The target is a DUF2914 domain-containing protein, or possibly one domain of it. Its binding site is a sheet of strands and adjoining loops, combining hydrophobic side chains with charged ones.

Target sequence: MKKMWIIFIIFLISCESKEKVTGLVDYATEPVIEDILLAKRIYDGMPQGIADYFYRGDTVNLWILWEESRDTHEITSLWFNPSGNLEDSLTLRIVAGKHLITIFSKPMAMYSDTGEWEIAVFSDGDFKASVIFYLDE

Starting design, an 85-residue minibinder: MRRRRRRRSREERRRARRRLIREIAEVFRELIELAPRPGEVRAKPLRDPNGEEMYVYAYRRDDGSWTFVALGPAPASPAFAPALR

All structures and binding effects here are computed, and only experiments could confirm them. Every swap is made in the binder, and each design is compared with the baseline, the best design so far.

## Design 1

Binder Arg14 and Arg18, in the second helix, form salt bridges with target Glu116 and Glu118 respectively; binder Trp66 grazes target Glu74. Is binding unchanged with lysine in place of Arg14, tyrosine in place of Arg18 and arginine in place of Trp66?

Prediction: No, binding goes down sharply, with no reliable placement on the target. Tyrosine cannot keep a salt bridge and lysine has less reach than arginine, so both charge pairs may suffer.

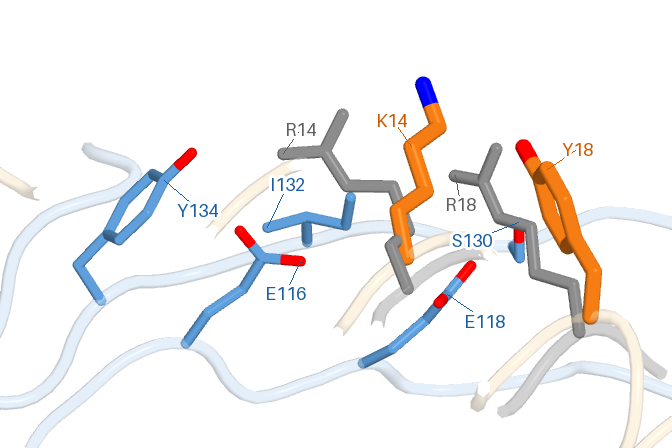
Tyr18 and Lys14, overlaid on the earlier pose, near target Glu116 and Glu118, with old side chains gray, new ones orange and target residues blue. These views use one predicted model apiece and draw its polar contacts as dashes; the description keeps to bonds found in a majority of the models.

## Design 2

Binder Arg17 lies against target Phe80 and pairs with both Glu116 and Glu118; binder Pro49, in a loop, rests on target Gly84. Does tyrosine in place of Arg17, with arginine in place of Pro49, reduce affinity?

Prediction: Yes, affinity seems to decrease greatly, and the pose is uncertain. Losing two salt bridges is a plausible cause, as is loosening the loop.

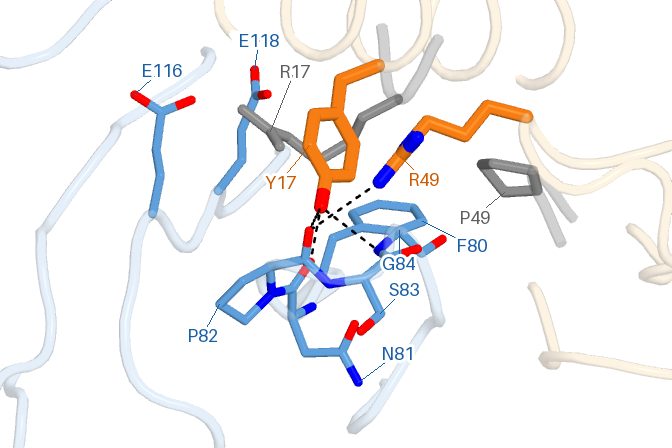
Tyr17 and Arg49 with target Phe80, Gly84, Glu116 and Glu118.

## Design 3

Like Arg17, binder Leu20 touches target Phe80, while Ala70, in the binder's third strand, meets target Leu78. Will the target be bound less tightly with methionine in place of Arg17, alanine in place of Leu20 and proline in place of Ala70?

Prediction: Yes, less tightly, with no dependable pose. Methionine lacks charge, alanine covers less surface and proline disrupts strands; any could contribute.

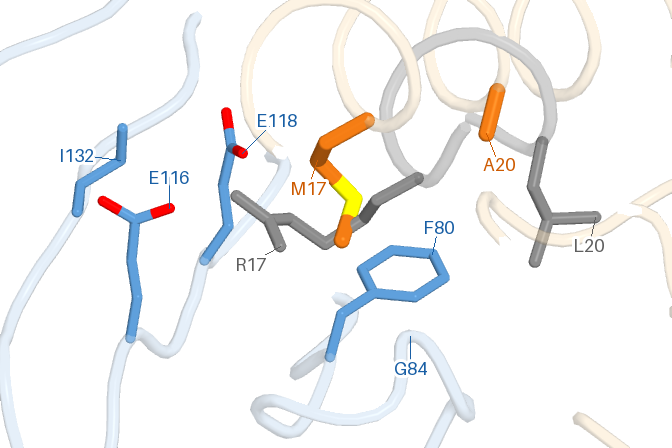
Met17 and Ala20 with target Phe80, Glu116 and Glu118.

## Design 4

Binder Ile24 contacts target Leu78 and Phe80, binder Phe28 contacts target Phe122 and Gly125, and binder Val69 brushes target Ser89. What happens with tyrosine in place of both Ile24 and Phe28, and alanine in place of Val69?

Prediction: Binding gets much weaker, and the arrangement is unresolved. The tyrosines may crowd this hydrophobic patch or bury hydroxyls without partners.

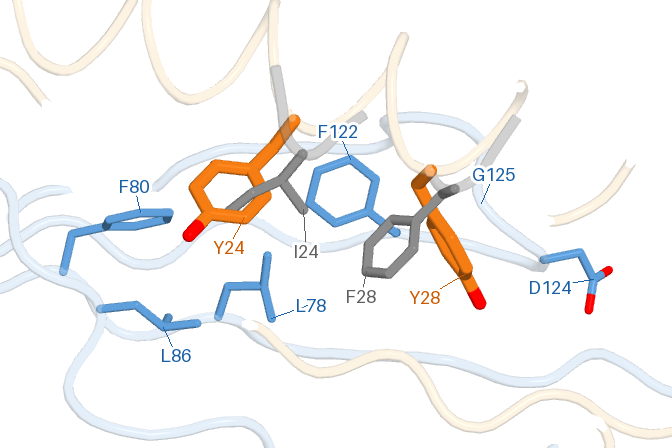
Tyr24 and Tyr28 with target Leu78, Phe80 and Phe122.

## Design 5

Binder Ile21 nestles among target Phe80, Ala120 and Phe127; binder Arg29 and Asp48 skim target Asp126 and Asn85 respectively. Imagine valine in place of Ile21, methionine in place of Arg29 and serine in place of Asp48. How would affinity compare?

Prediction: Far lower than the baseline, without a trustworthy pose. Valine may underfill the hydrophobic patch, though the other swaps could matter too.

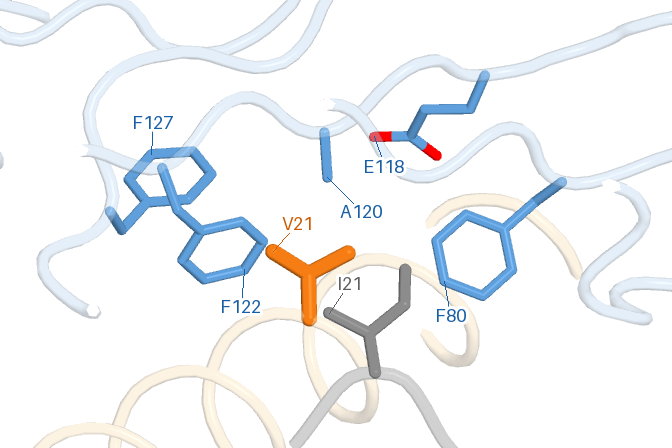
Val21 with target Phe80, Ala120 and Phe127.

## Design 6

Binder Phe28 sits against target Phe122 and Gly125. Good or bad for binding: tryptophan in place of Phe28?

Prediction: Good, and this becomes the baseline. Trp28 keeps both contacts and also reaches target Leu78, so its larger ring probably covers the hydrophobic surface better. Elsewhere, binder Asp48 gains a hydrogen bond to target Asn85, while a salt bridge to target Arg93 and a backbone hydrogen bond to Thr91 disappear.

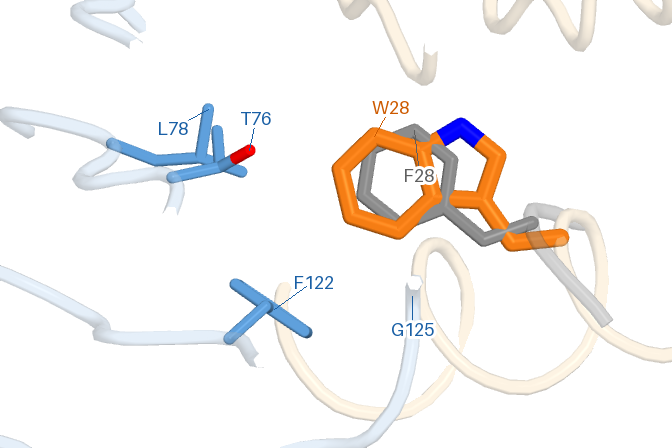
Trp28 with target Thr76, Leu78, Phe122 and Gly125.

## Design 7

Binder Arg14 pairs with target Glu116 and leans on Ile132. Does tryptophan in place of Arg14 leave binding unchanged?

Prediction: No, binding goes down steeply, and no convincing pose emerges. This lone swap suggests that a bulky neutral ring cannot substitute for a flexible positive side chain beside the glutamate.

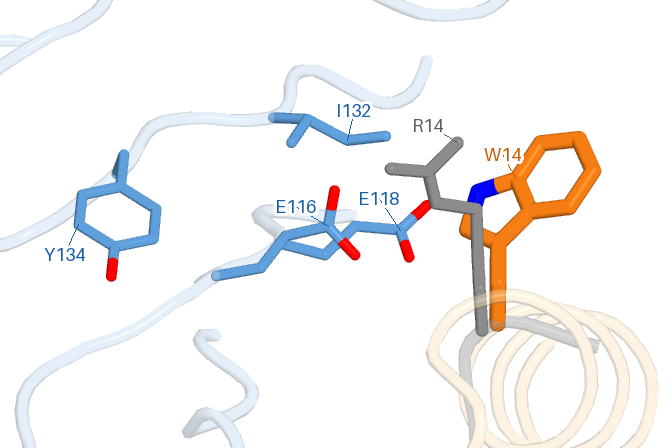
Trp14 with target Glu116, Ile132 and Tyr134.

## Design 8

Binder Arg17 spans target Phe80, Glu116 and Glu118; binder Leu71 only grazes target Leu86. Does serine in place of Arg17, with methionine in place of Leu71, reduce affinity?

Prediction: Yes, affinity seems to decrease greatly, leaving the placement in doubt. Serine is the likelier cause, being too short and uncharged to replace arginine's contacts.

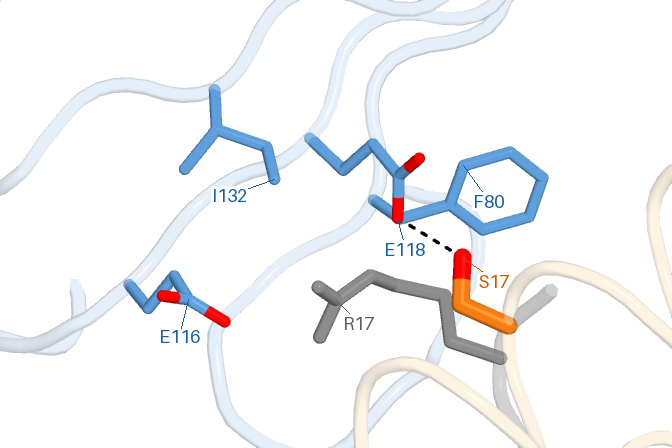
Ser17 with target Phe80, Glu116 and Glu118.

## Design 9

Binder Ile21 now contacts target Phe80, Ala120, Phe122 and Phe127, and binder Gly72, in a loop, brushes target Leu86. Will the target be bound less tightly with lysine in place of both Ile21 and Gly72?

Prediction: Yes, far less tightly, with no settled pose. Burying a charge among three phenylalanines is probably costly, although Lys72 may contribute.

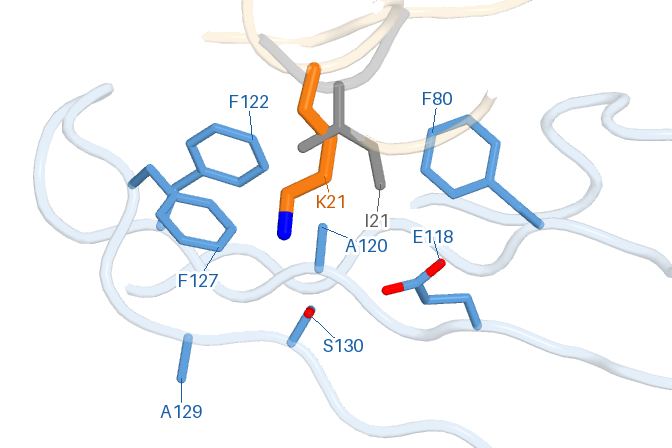
Lys21, overlaid on the earlier pose, with target Phe80, Ala120, Phe122 and Phe127.

## Design 10

Binder Arg18 pairs with target Glu118, binder Trp28 covers target Leu78, Phe122 and Gly125, and binder Gly72 skims target Leu86. What happens with tryptophan in place of Arg18, alanine in place of Trp28 and methionine in place of Gly72?

Prediction: Binding gets much weaker, and the pose is unreliable. Removing both a charge pair and a large hydrophobic ring could explain it.

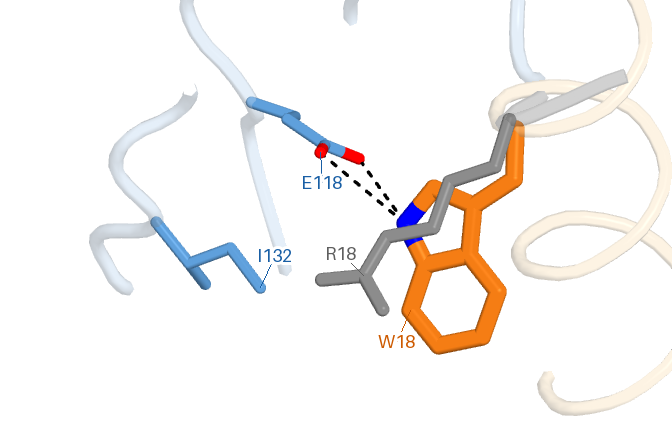
Trp18 with target Glu118 and Ile132.

## Design 11

Binder Arg10 has no lasting target contact, and binder Asp48 hydrogen-bonds to target Asn85. Binder Phe68 lies against target Asp124 and Gly125, its backbone bonded to Glu74. Imagine glutamine in place of Arg10, asparagine in place of Asp48 and tyrosine in place of Phe68. How would affinity compare?

Prediction: Higher than the baseline, so all three carry forward. Tyr68 keeps the old contacts and adds a hydrogen bond to the backbone of target Asp124. Asn48 rests on target Asn85 and bonds to the Leu86 backbone, while Gln10 grazes target Glu116. Pairing polar groups with exposed loop backbone may help, but no swap is isolated.

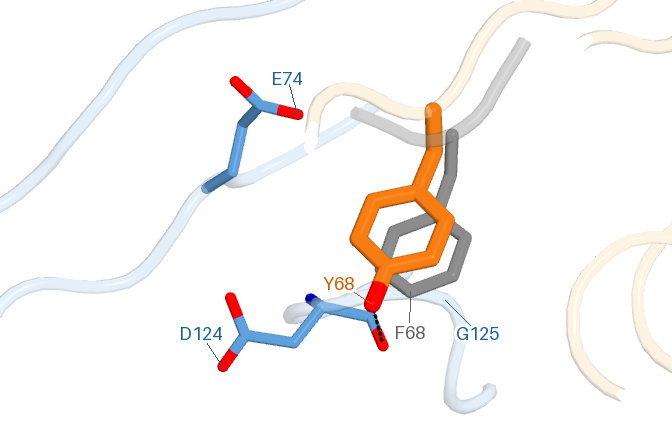
Tyr68 with target Glu74, Asp124 and Gly125.

## Design 12

Binder Arg17 touches target Phe80 and Gly84 and bridges Glu116 and Glu118. Binder Arg18 now only brushes target Gly23, and binder Pro49 meets target Gly84 and Asn85. Good or bad for binding: tyrosine in place of Arg17, glutamine in place of Arg18 and alanine in place of Pro49?

Prediction: Very bad, with no credible pose. As in design 2, the lost salt bridges and the lost proline are both suspects.

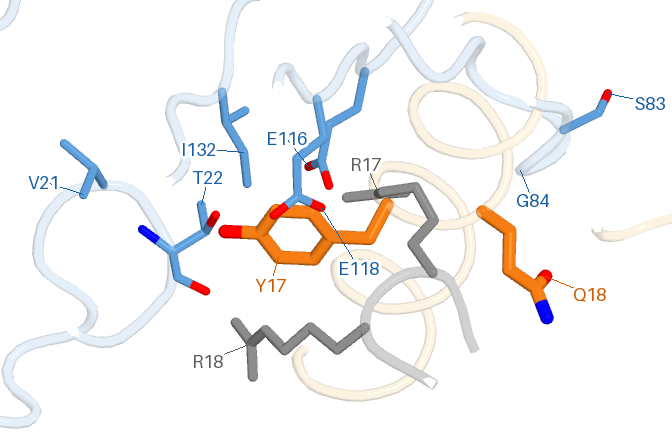
Tyr17 and Gln18, overlaid on the earlier pose, with target Gly84, Glu116 and Glu118.

## Design 13

Binder Leu71 lies along target Leu86, Glu87 and Asp88; binder Val69 and Gly72 make no consistent contact. Is binding unchanged with histidine in place of Val69, alanine in place of Leu71 and serine in place of Gly72?

Prediction: No, binding goes up, giving a new baseline. Ser72 touches target Leu86 and hydrogen-bonds to its backbone. Ala71 only skims that leucine, and His69 brushes target Ser89 and Thr91. Small side chains may let the binder settle closer here, though the credit cannot be divided.

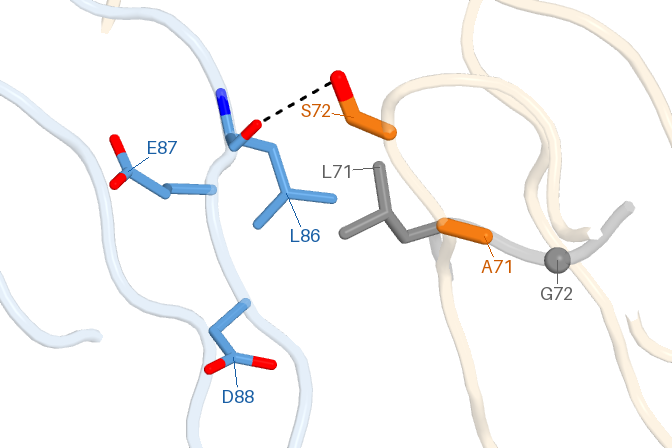
Ala71 and Ser72 with target Leu86, Glu87 and Asp88.

## Design 14

Binder Arg17 still bridges target Glu116 and Glu118. Binder Asp63 grazes target Arg93, and binder His69 grazes target Ser89 and Thr91. Is affinity reduced by aspartate in place of Arg17, glutamate in place of Asp63 and tyrosine in place of His69?

Prediction: Yes, affinity seems to decrease sharply, and the placement is doubtful. Asp17 would face two glutamates, probably turning attraction into repulsion.

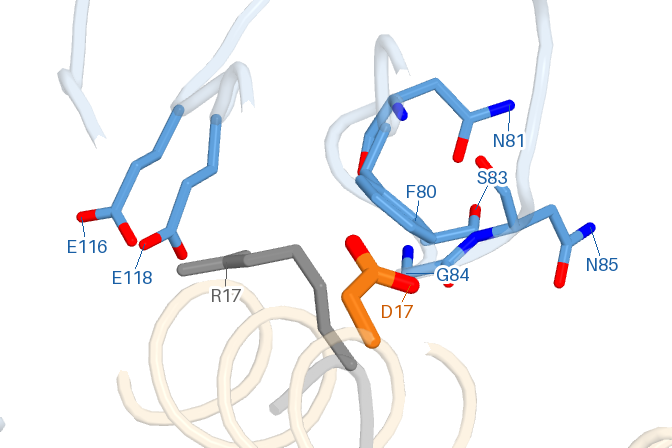
Asp17, overlaid on the earlier pose, with target Phe80, Glu116 and Glu118.

## Design 15

Binder Arg14 and Arg18 pair with target Glu116 and Glu118 respectively; binder Asn48 contacts target Asn85 and bonds to the Leu86 backbone. Will the target be bound less tightly with glutamate in place of Arg14, lysine in place of Arg18 and histidine in place of Asn48?

Prediction: Yes, much less tightly, without a reliable pose. Glu14 may repel target Glu116, and histidine may fit the loop less well.

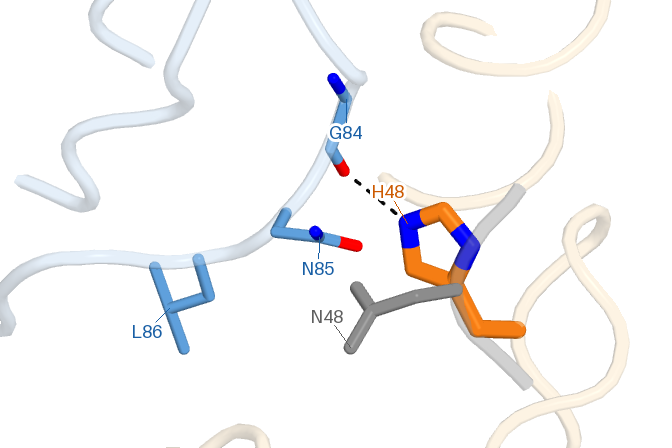
His48 with target Gly84, Asn85 and Leu86.

## Design 16

Binder Arg17 holds both target glutamates, Glu116 and Glu118. Binder Arg61 pairs with target Glu74 but sits against the like-charged Arg93, which binder Ser65 brushes. What happens with glutamine in place of Arg17 and aspartate in place of both Arg61 and Ser65?

Prediction: Binding gets weaker. Gln17 still touches target Phe80 but trades two salt bridges for a hydrogen bond to Glu118, and Asp61 loses target Glu74. New salt bridges, from binder Asp65 to target Arg93 and binder Arg13 to target Glu116, apparently fail to compensate.

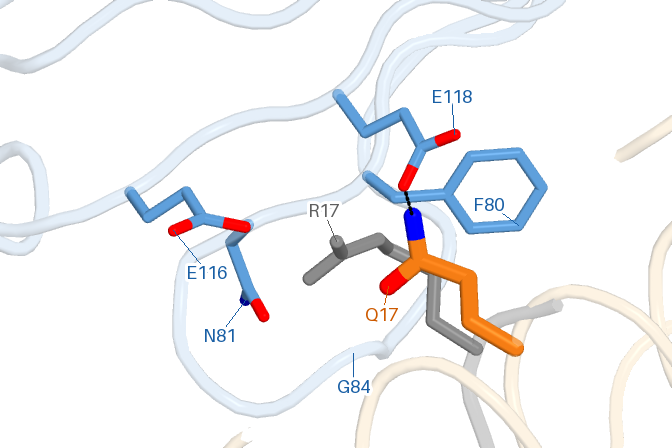
Gln17 with target Phe80, Glu116 and Glu118.

## Design 17

Binder Trp66 and Thr67, in the third strand, both make slight contact with target Glu74. Imagine phenylalanine in place of Trp66 and isoleucine in place of Thr67. How would affinity compare?

Prediction: Higher than the baseline, and both are kept. Phe66 still grazes target Glu74, and Ile67 brushes target Thr91. These faint contacts do not explain the gain.

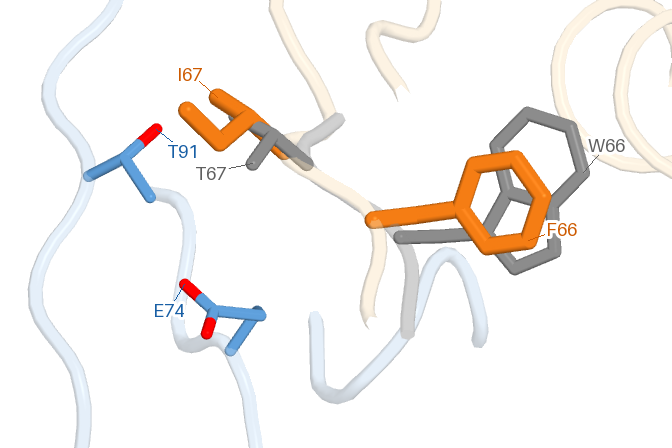
Phe66 and Ile67 with target Glu74 and Thr91.

## What the target favors

Design 17 is the best overall, with a confidently modelled interface and far stronger predicted binding than the start. It carries Gln10, Trp28, Asn48, Phe66, Ile67, Tyr68, His69, Ala71 and Ser72.

Final sequence: MRRRRRRRSQEERRRARRRLIREIAEVWRELIELAPRPGEVRAKPLRNPNGEEMYVYAYRRDDGSFIYHAASPAPASPAFAPALR

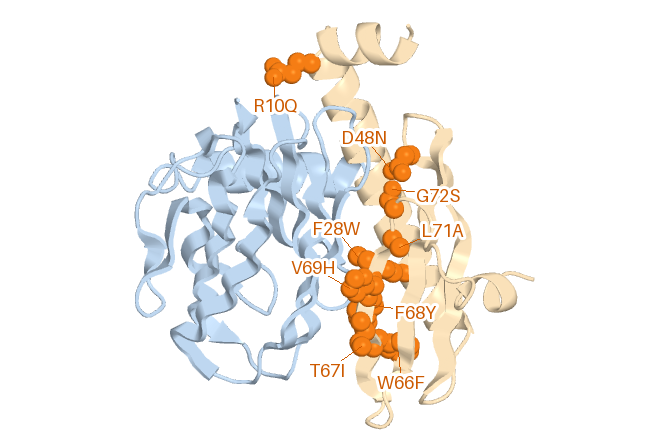
The final complex, with the target pale blue, the binder pale orange and side chains that differ from the start as orange spheres.

The predictions favor a helix offering two kinds of chemistry. Binder arginines 14, 17 and 18 meet target Glu116 and Glu118, while binder Leu20, Ile21, Ile24 and Trp28 cover the hydrophobic patch around target Leu78, Phe80, Phe122 and Phe127. Single swaps support arginine over tryptophan at 14 and tryptophan over phenylalanine at 28; the other preferences rest on combined swaps.

Beside the helix, they favor hydrogen bonding: binder Asn48 and Ser72 to the backbone of target Leu86, and binder Tyr68 to that of target Asp124. Backbone bonds from binder positions 68 and 70 to target Thr76, Thr91 and Ser89 hold the third strand in place.

They disfavor neutral or acidic replacements for the three arginines, charge at binder position 21, smaller side chains in the hydrophobic patch, and tyrosines at 24 and 28 together.